# Side-chain swaps in a nanobody designed against plastocyanin

## The target and its site

The target is plastocyanin from the fern Dryopteris crassirhizoma, a small copper protein that carries electrons in photosynthesis. The site consists almost entirely of loops, and the binder is a 118-residue nanobody.

Target sequence: AKVEVGDEVGNFKFYPDSITVSAGEAVEFTLVGETGHNIVFDIPAGAPGTVASELKAASMDENDLLSEDEPSFKAKVSTPGTYTFYCTPHKSANMKGTLTVK

Starting nanobody: EVQLVESGGGLVQPGGSLRLSCTASGMDLTLHFTGWYRQAPGNQRELAATIDPDGTPYYADSVKGRFTISRDKNTVYLQMNSLKPEDTAVYYCHLAVAVGEGKYQQYWGQGTQVTVSS

Here is the predicted structure of the unmutated complex.
Amino acid sequence: AKVEVGDEVGNFKFYPDSITVSAGEAVEFTLVGETGHNIVFDIPAGAPGTVASELKAASMDENDLLSEDEPSFKAKVSTPGTYTFYCTPHKSANMKGTLTVK
Amino acid sequence: EVQLVESGGGLVQPGGSLRLSCTASGMDLTLHFTGWYRQAPGNQRELAATIDPDGTPYYADSVKGRFTISRDKNTVYLQMNSLKPEDTAVYYCHLAVAVGEGKYQQYWGQGTQVTVSS
């Protein structure tokens, strides 16, 4: 699955912002435009440690951003469920999305 | 239209400090995302710091702990402390104004040079 992160005009959005994949299917996030963005999954309260670890591994460090030199990030989540992700600097602008793992 | 004017750049020794300013007349900067990007020779422009409408700052890892972004209605500031040669770059003021439904209009200054060298 592929998701564009931002756009050429500078909107704070994921395209698409709702994705459904099979367990362990990669989602490739690719930066568009010059606005710096990242991808970080929310860890649900009470998530099992294995799920929390999976989501952490599927996330960028909150201090890292995609760039033209490193424009892509691949995430994999194997545990079925519905998970949310966001861009750290633009979270208050509702730059977020949903990943559904079947 | 909206114009962003940067000032405060210059030549400074390693370990020194500079304060950048960016003004936009006729606009309340506290209502928008404002920030600073930088472009070093041979590199692409990168986010250094941004501040959201709620006043929450974000810093790239490379500047965290050394740079402080702040703002008032007319001006966004970047206090740069403990400067390193790696901070040498053109610094661009950035403004993103919400125009509805997650869409933003972007504005850029023309840049101010910061050079950190002995």
């Amino acid at each position: 699955a592929k998701v564009e992160v931002g756009d050429e005009v500078g909107n704070f959005k994921f395209y698409p912002d709702s994705i459904t994949v099979s367990a362990g299917e990669a989602v490739e996030f690719t930066l568009v435009g010059e606005t710096g963005h990242n991808i970080v999954f929310d860890i649900p309260a009470g998530a099992p440690g294995t799920v929390a670890s999976e989501l952490k591994a599927a996330s960028m460090d909150e201090n890292d951003l995609l760039s033209e030199d490193e424009p892509s990030f691949k995430a994999k989540v194997s545990t079925p469920g519905t998970y949310t992700f966001y861009c750290t600097p633009h979270k208050s602008a509702n730059m977020k999305g949903t990943l559904t793992v079947k | 239209e909206v114009q962003l004017v940067e000032s405060g750049g210059g030549l400074v020794q390693p370990g020194g400090s500079l304060r950048l300013s960016c003004t936009a007349s006729g606009m309340d900067l506290t209502l928008h995302f404002t920030g600073w990007y930088r472009q070093a020779p041979g590199n692409q422009r990168e986010l250094a710091a941004t501040i959201d409408p709620d006043g929450t700052p974000y810093y790239a890892d490379s500047v965290k702990g050394r740079f402080t972004i702040s703002r008032d209605k007319n001006t966004v500031y970047l206090q740069m402390n403990s400067l390193k040669p790696e901070d040498t770059a053109v610094y661009y003021c950035h403004l993103a104004v919400a125009v509805g439904e997650g869409k933003y209009q972007q504005y850029w200054g023309q840049g101010t040079q910061v050079t950190v060298s002995s």

Nothing here is measured in a laboratory: the structures are predicted, and every effect is judged by a computed score for the interface. Residues are numbered sequentially along each chain, without an antibody numbering scheme.

At the start, the nanobody's CDR1 and CDR3 loops gather around target Phe12, CDR2 reaches target Pro89 and Ser92, and framework Arg45 forms a salt bridge with target Glu34. Each round alters the working design, the best so far, and is compared with it.

## The CDR3 edge and the aromatic contacts

Round 1 makes Lys103Asp in CDR3, and predicted binding is essentially unchanged. Lysine rests against target Asn11. Aspartate keeps that contact and adds a salt bridge to target Lys13, which also gains a hydrogen bond from the backbone of binder Glu101. The charges are complementary, but the cost of shedding water may offset their attraction. The swap is not kept.

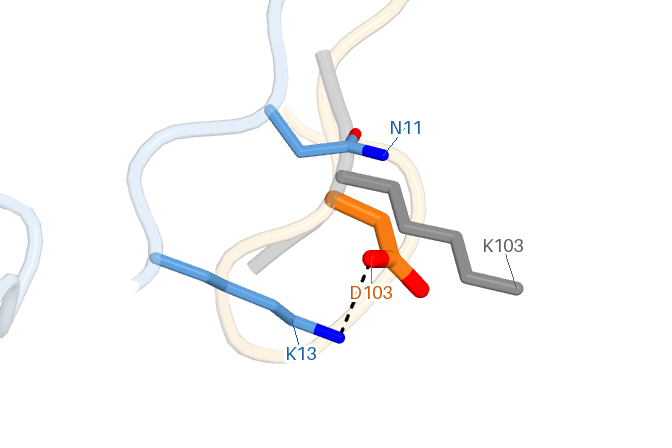
Lys103Asp beside target Asn11 and Lys13, with the old side chain gray, the new one orange and target residues blue. These views use one predicted model apiece and draw its polar contacts as dashes; the text follows the consensus of the predictions, so the two can differ.

In round 2, Tyr58Glu in CDR2 ranks worse. Tyrosine lies against target Leu65, Thr88 and Pro89 and hydrogen-bonds to the backbone of target Glu62. The variant cannot be placed reliably, but a carboxylate is probably a poor substitute for a ring on this largely nonpolar patch. Tyrosine stays.

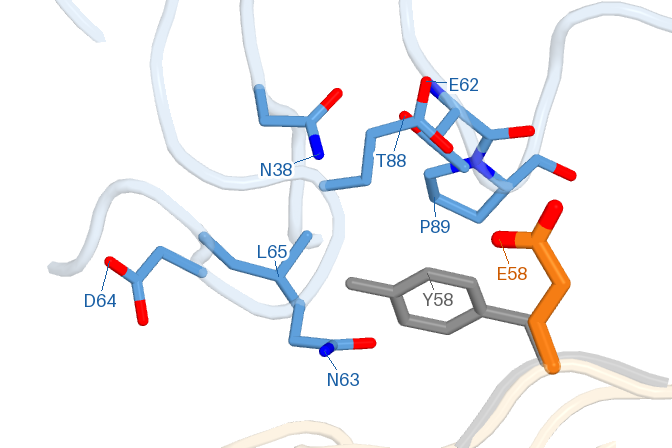
Tyr58Glu, overlaid on the earlier pose, near target Glu62, Leu65, Thr88 and Pro89.

Round 3 tests Phe33Tyr in CDR1, which is expected to hurt and is dropped. Phenylalanine nestles against target Phe12, His90 and Ala93. The variant's placement is uncertain, though the only chemical difference is a hydroxyl, which may be hard to accommodate there.

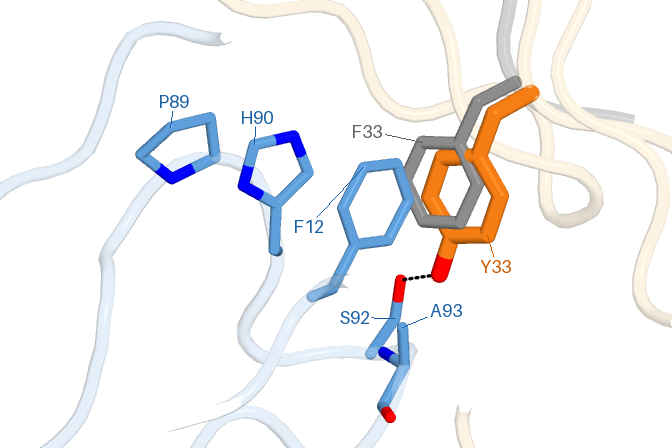
Phe33Tyr among target Phe12, His90, Ser92 and Ala93.

Glu101Tyr, the CDR3 swap of round 4, is inferior by the score and is set aside. Glutamate only grazes target Lys13, and no dependable binding geometry emerges for tyrosine. So faint a contact does not explain the loss.

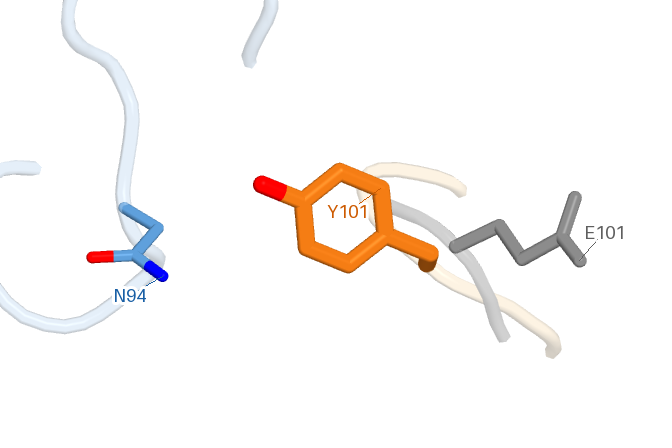
Glu101Tyr with target Asn94.

## Contacts around target Ser92, Gly10 and Pro89

Round 5 introduces Asp54Leu in CDR2, and predicted binding is sharply reduced. Aspartate makes only marginal contact with target Ser92, and the variant has no trustworthy pose. The contacts leave the size of the effect unexplained, although aspartate often stabilizes tight turns and may shape this loop. It is retained.

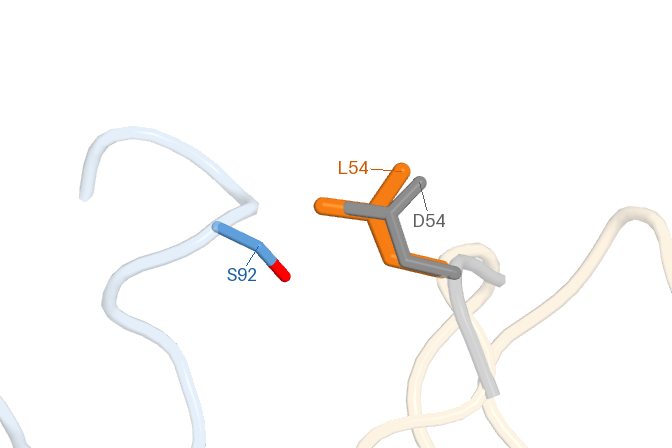
Asp54Leu, overlaid on the earlier pose, beside target Ser92.

With Gln106Met in CDR3, round 6 ranks worse. Glutamine leans on target Gly10 and hydrogen-bonds to its backbone. Methionine is similar in length but lacks the amide, so loss of that bond is a plausible cause, though the variant's position is unresolved. The working design stands.

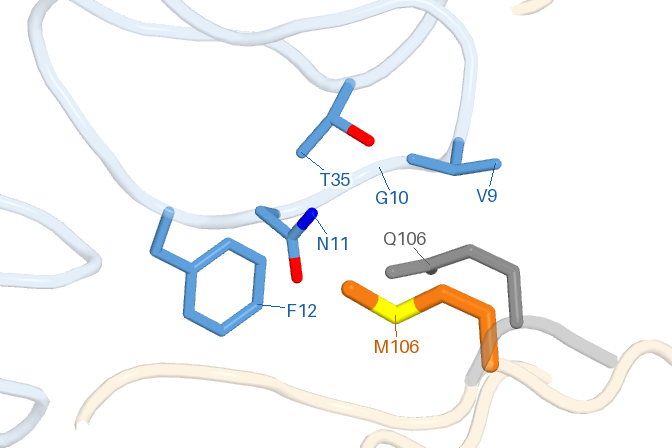
Gln106Met near target Val9, Gly10 and Asn11.

Round 7 combines Phe33Val + Gly102Val, and the pair is predicted to diminish binding greatly. The first swap removes the CDR1 ring from target Phe12, His90 and Ala93. The second adds a branched side chain where CDR3 skims target Asn11, Phe12 and Lys13. No reliable complex results, neither swap can be blamed individually, and both are discarded.

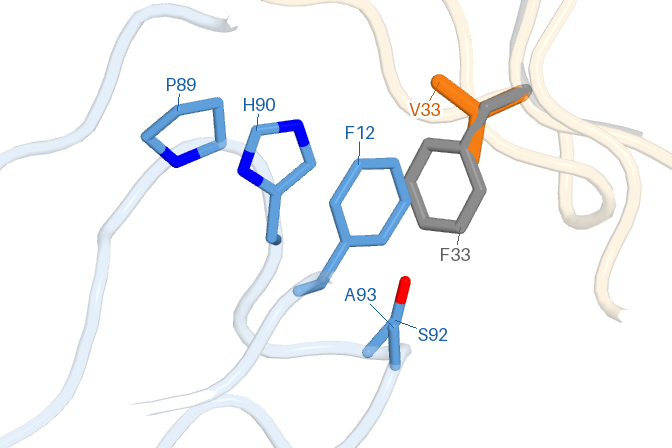
Phe33Val, overlaid on the earlier pose, with target Phe12, His90 and Ala93.

In round 8, Asp52Glu in CDR2 ranks far worse and is rejected. Aspartate hydrogen-bonds to target Ser92. Glutamate has the same charge and one more methylene, which suggests that reach or space is tightly constrained here, although the model cannot place the variant with confidence.

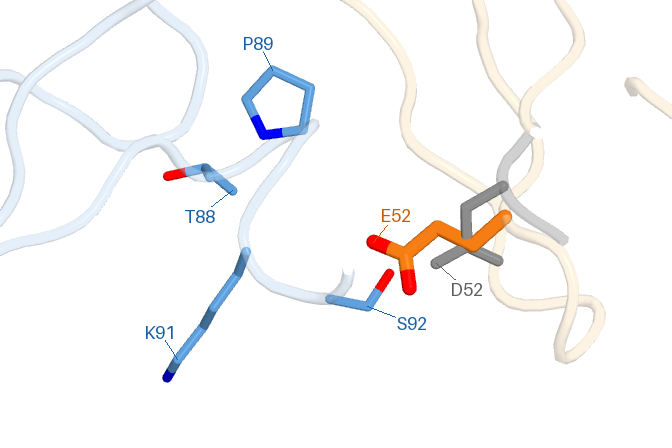
Asp52Glu near target Pro89, Lys91 and Ser92.

Round 9 tries Tyr58Thr, and predicted binding is reduced. Threonine retains a hydroxyl but is probably too short to cover target Leu65, Thr88 and Pro89 as the ring does. Its pose is uncertain, and it is not adopted.

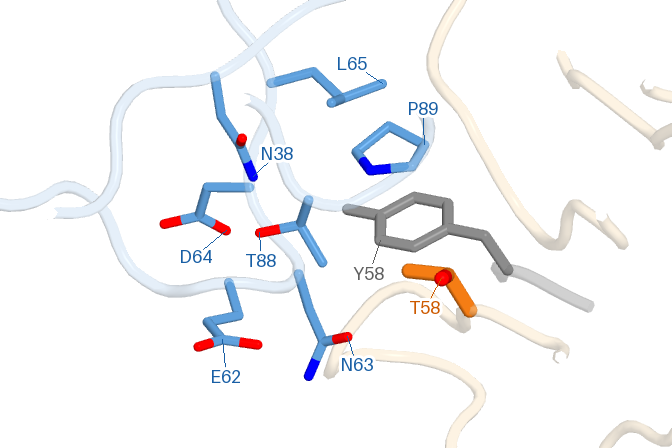
Tyr58Thr near target Glu62, Leu65, Thr88 and Pro89.

## CDR3 along the Phe12 loop and CDR2 at Pro89

Tyr104Met, made in CDR3 in round 10, is predicted to boost binding. Both residues hydrogen-bond through their backbone to target Asn11. Tyrosine contacts target Phe12 and Ala93, whereas methionine lies along Asn11 and Phe12, where its flexible chain may fit more easily.

The wider interface also shifts. Binder Tyr37 and Arg45 settle against target Glu34, while binder Asp61 approaches the like-charged target Asp64. Binder Gln44 and Asp52 lose hydrogen bonds to target Glu68 and Ser92, respectively, and binder Leu47 leaves target Leu65. The gain may therefore not be purely local. Met104 enters the working design.

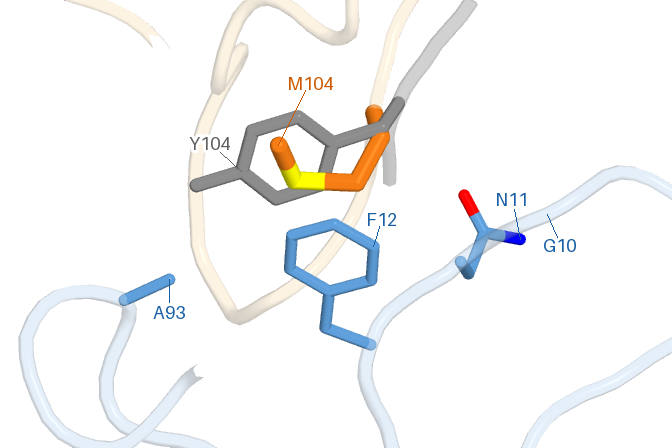
Tyr104Met with target Asn11, Phe12 and Ala93.

Round 11 makes Gly102Gln, which is expected to hurt. In the working design, this CDR3 glycine forms a backbone-to-backbone hydrogen bond with target Phe12. The variant is not placed reliably, but a side chain could crowd that close approach or restrict the loop's shape. Glycine remains.

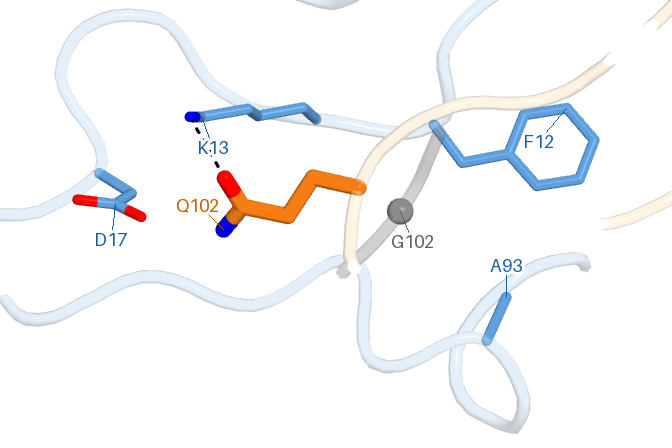
Gly102Gln near target Phe12, Lys13 and Ala93.

In round 12, Tyr58Phe is superior by the score. By this stage tyrosine touches only target Thr88 and Pro89, without its original hydrogen bond. Phenylalanine keeps both contacts and adds target Asn63 and Leu65. Together with the glutamate and threonine results, this suggests that the patch favors the ring and has little use for the hydroxyl.

Elsewhere, binder Leu47 regains target Leu65, binder Asp52 recovers its bond to target Ser92, and binder Lys64 moves its hydrogen bond from the backbone of target Asn63 to the side chain. Binder Tyr37 and Arg45 no longer pack against target Glu34. Phe58 is carried forward.

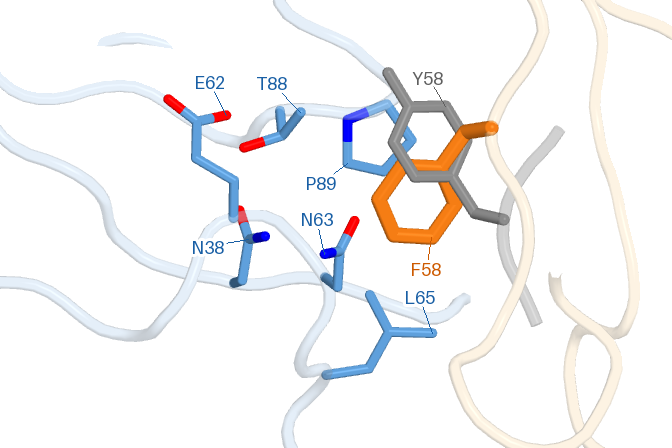
Tyr58Phe with target Asn63, Leu65, Thr88 and Pro89.

Round 13 pairs Lys103Asp + Gln106Asn in CDR3, and predicted binding is improved. Position 103 trades contact with target Asn11 for a salt bridge to target Lys13. At 106, the shorter amide stays against target Gly10 and now hydrogen-bonds to the backbone of both Val9 and Gly10. The neutral result of round 1 points toward asparagine as the contributor, but the background has changed and Gln106Asn is never tested alone. Both swaps are kept.

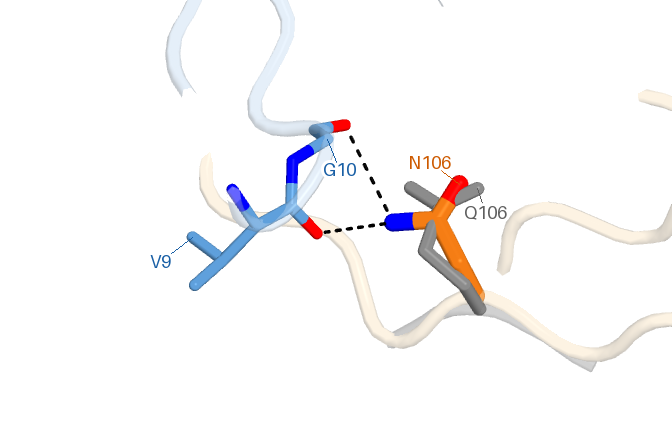
Gln106Asn beside target Val9 and Gly10.

## The CDR1 ring and the flanking loops

Phe33Met + Met104Tyr, in round 14, ranks far worse and is not retained. The swaps replace the ring against target Phe12, His90 and Ala93 and the methionine along target Asn11 and Phe12, leaving no credible pose. Tyr104 is already the less favored choice in round 10, so the share due to Met33 is unknown.

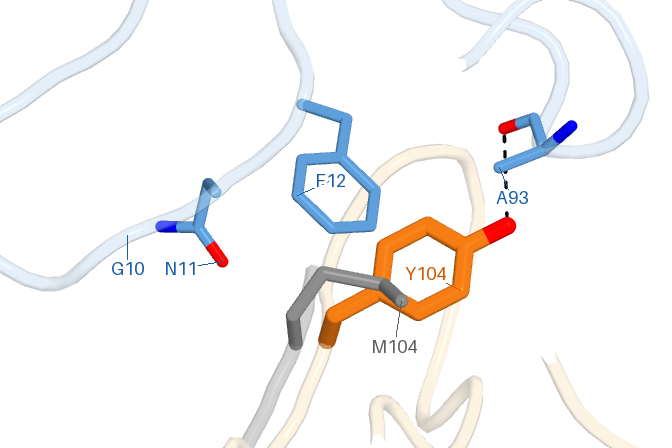
Met104Tyr near target Asn11, Phe12 and Ala93.

Round 15 applies Phe33Tyr + Phe58Tyr, a combination that is inferior by the score. Tyr33 gains hydrogen bonds to target Ser92 and the Ala93 backbone but loses contact with target His90. Tyr58 gives up target Asn63, and binder Leu47 separates from target Gly36. Each tyrosine ranks below phenylalanine in an earlier round, so both may contribute. Neither is kept.

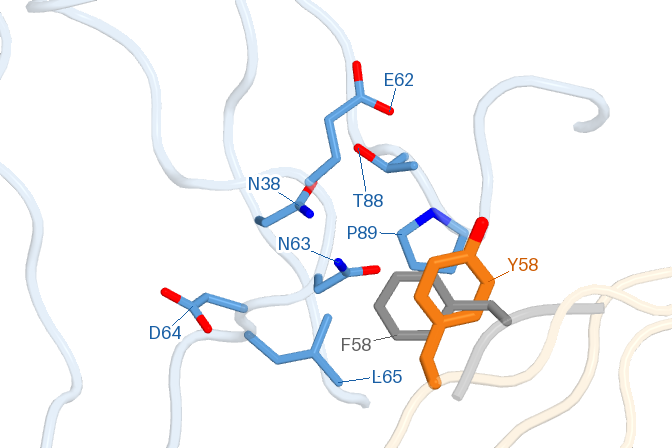
Phe58Tyr with target Asn63, Leu65, Thr88 and Pro89.

In round 16, Asp103Trp ranks about the same. The salt bridge to target Lys13 gives way to packing against target Asn11 and Lys13. The backbones of binder Glu101 and Gly102 gain hydrogen bonds to target Lys13 and Ala93, respectively. Binder Tyr37 shifts its bond from the backbone of target Gly36 to that of Thr35, while binder Leu47 and Asp61 lose contact with target Gly36 and Asn63. Position 103 appears tolerant of very different chemistry, and aspartate stays.

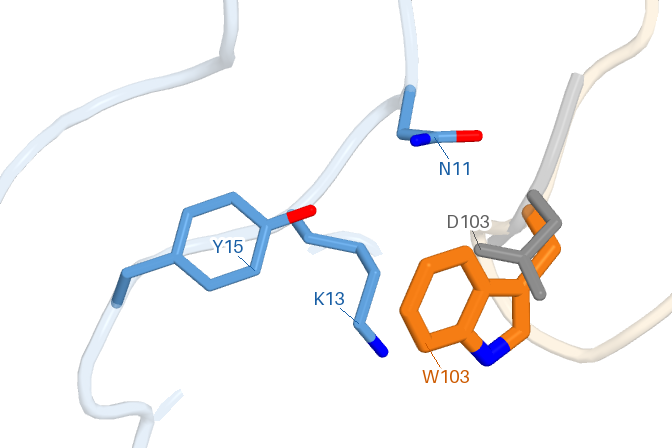
Asp103Trp with target Asn11 and Lys13.

Round 17 makes Phe33Tyr alone, and it is predicted to diminish binding. Tyrosine still meets target Phe12 and Ala93 and again hydrogen-bonds to target Ser92 and the Ala93 backbone, but loses target His90. The added bonds apparently do not repay the altered packing, in keeping with round 3. Phenylalanine is retained.

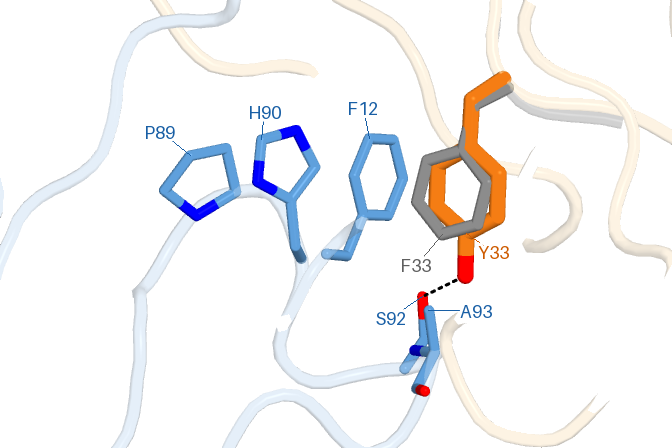
Phe33Tyr among target Phe12, His90, Ser92 and Ala93.

## The assembled interface

The best design is the working design from round 13, carrying Tyr58Phe + Lys103Asp + Tyr104Met + Gln106Asn. It ranks far better than the start, and its interface is predicted with confidence.

Final nanobody: EVQLVESGGGLVQPGGSLRLSCTASGMDLTLHFTGWYRQAPGNQRELAATIDPDGTPFYADSVKGRFTISRDKNTVYLQMNSLKPEDTAVYYCHLAVAVGEGDMQNYWGQGTQVTVSS

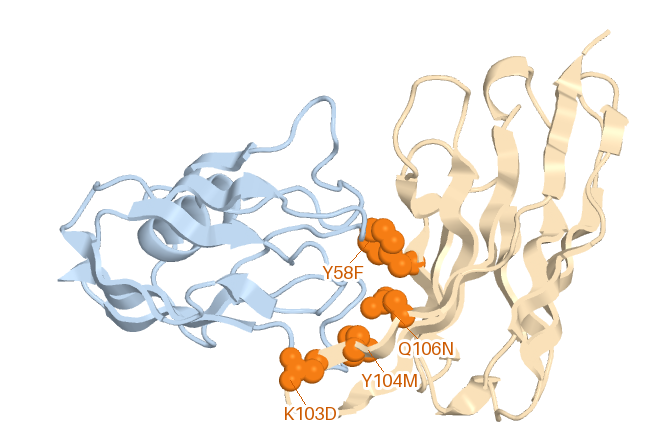
The whole final complex, with the target pale blue, the binder pale orange and side chains that differ from the start as orange spheres.

## What this target favors

The predictions favor phenylalanine at two binder positions: 33, against target Phe12, His90 and Ala93, and 58, across target Asn63, Leu65, Thr88 and Pro89. Along the target loop from Val9 to Lys13, they favor glycine at 102, flexible methionine at 104 and an amide at 106 that can bond to exposed backbone. Position 103 accepts lysine, aspartate or tryptophan, so its salt bridge appears optional.

Near target Ser92, the short aspartates at binder positions 52 and 54 are preferred to the replacements tried. Framework contacts, including binder Arg45 with target Glu34 and binder Leu47 with target Leu65, complete the modelled interface but are not tested by swaps.

The predictions argue against adding a hydroxyl to either phenylalanine, removing the ring at 58, lengthening the acid at 52 or adding bulk at 102. They also disfavor leucine at 54, tyrosine at 101 and methionine at 106. On this surface, a well-fitted side chain appears to matter more than an extra hydrogen bond or charge pair.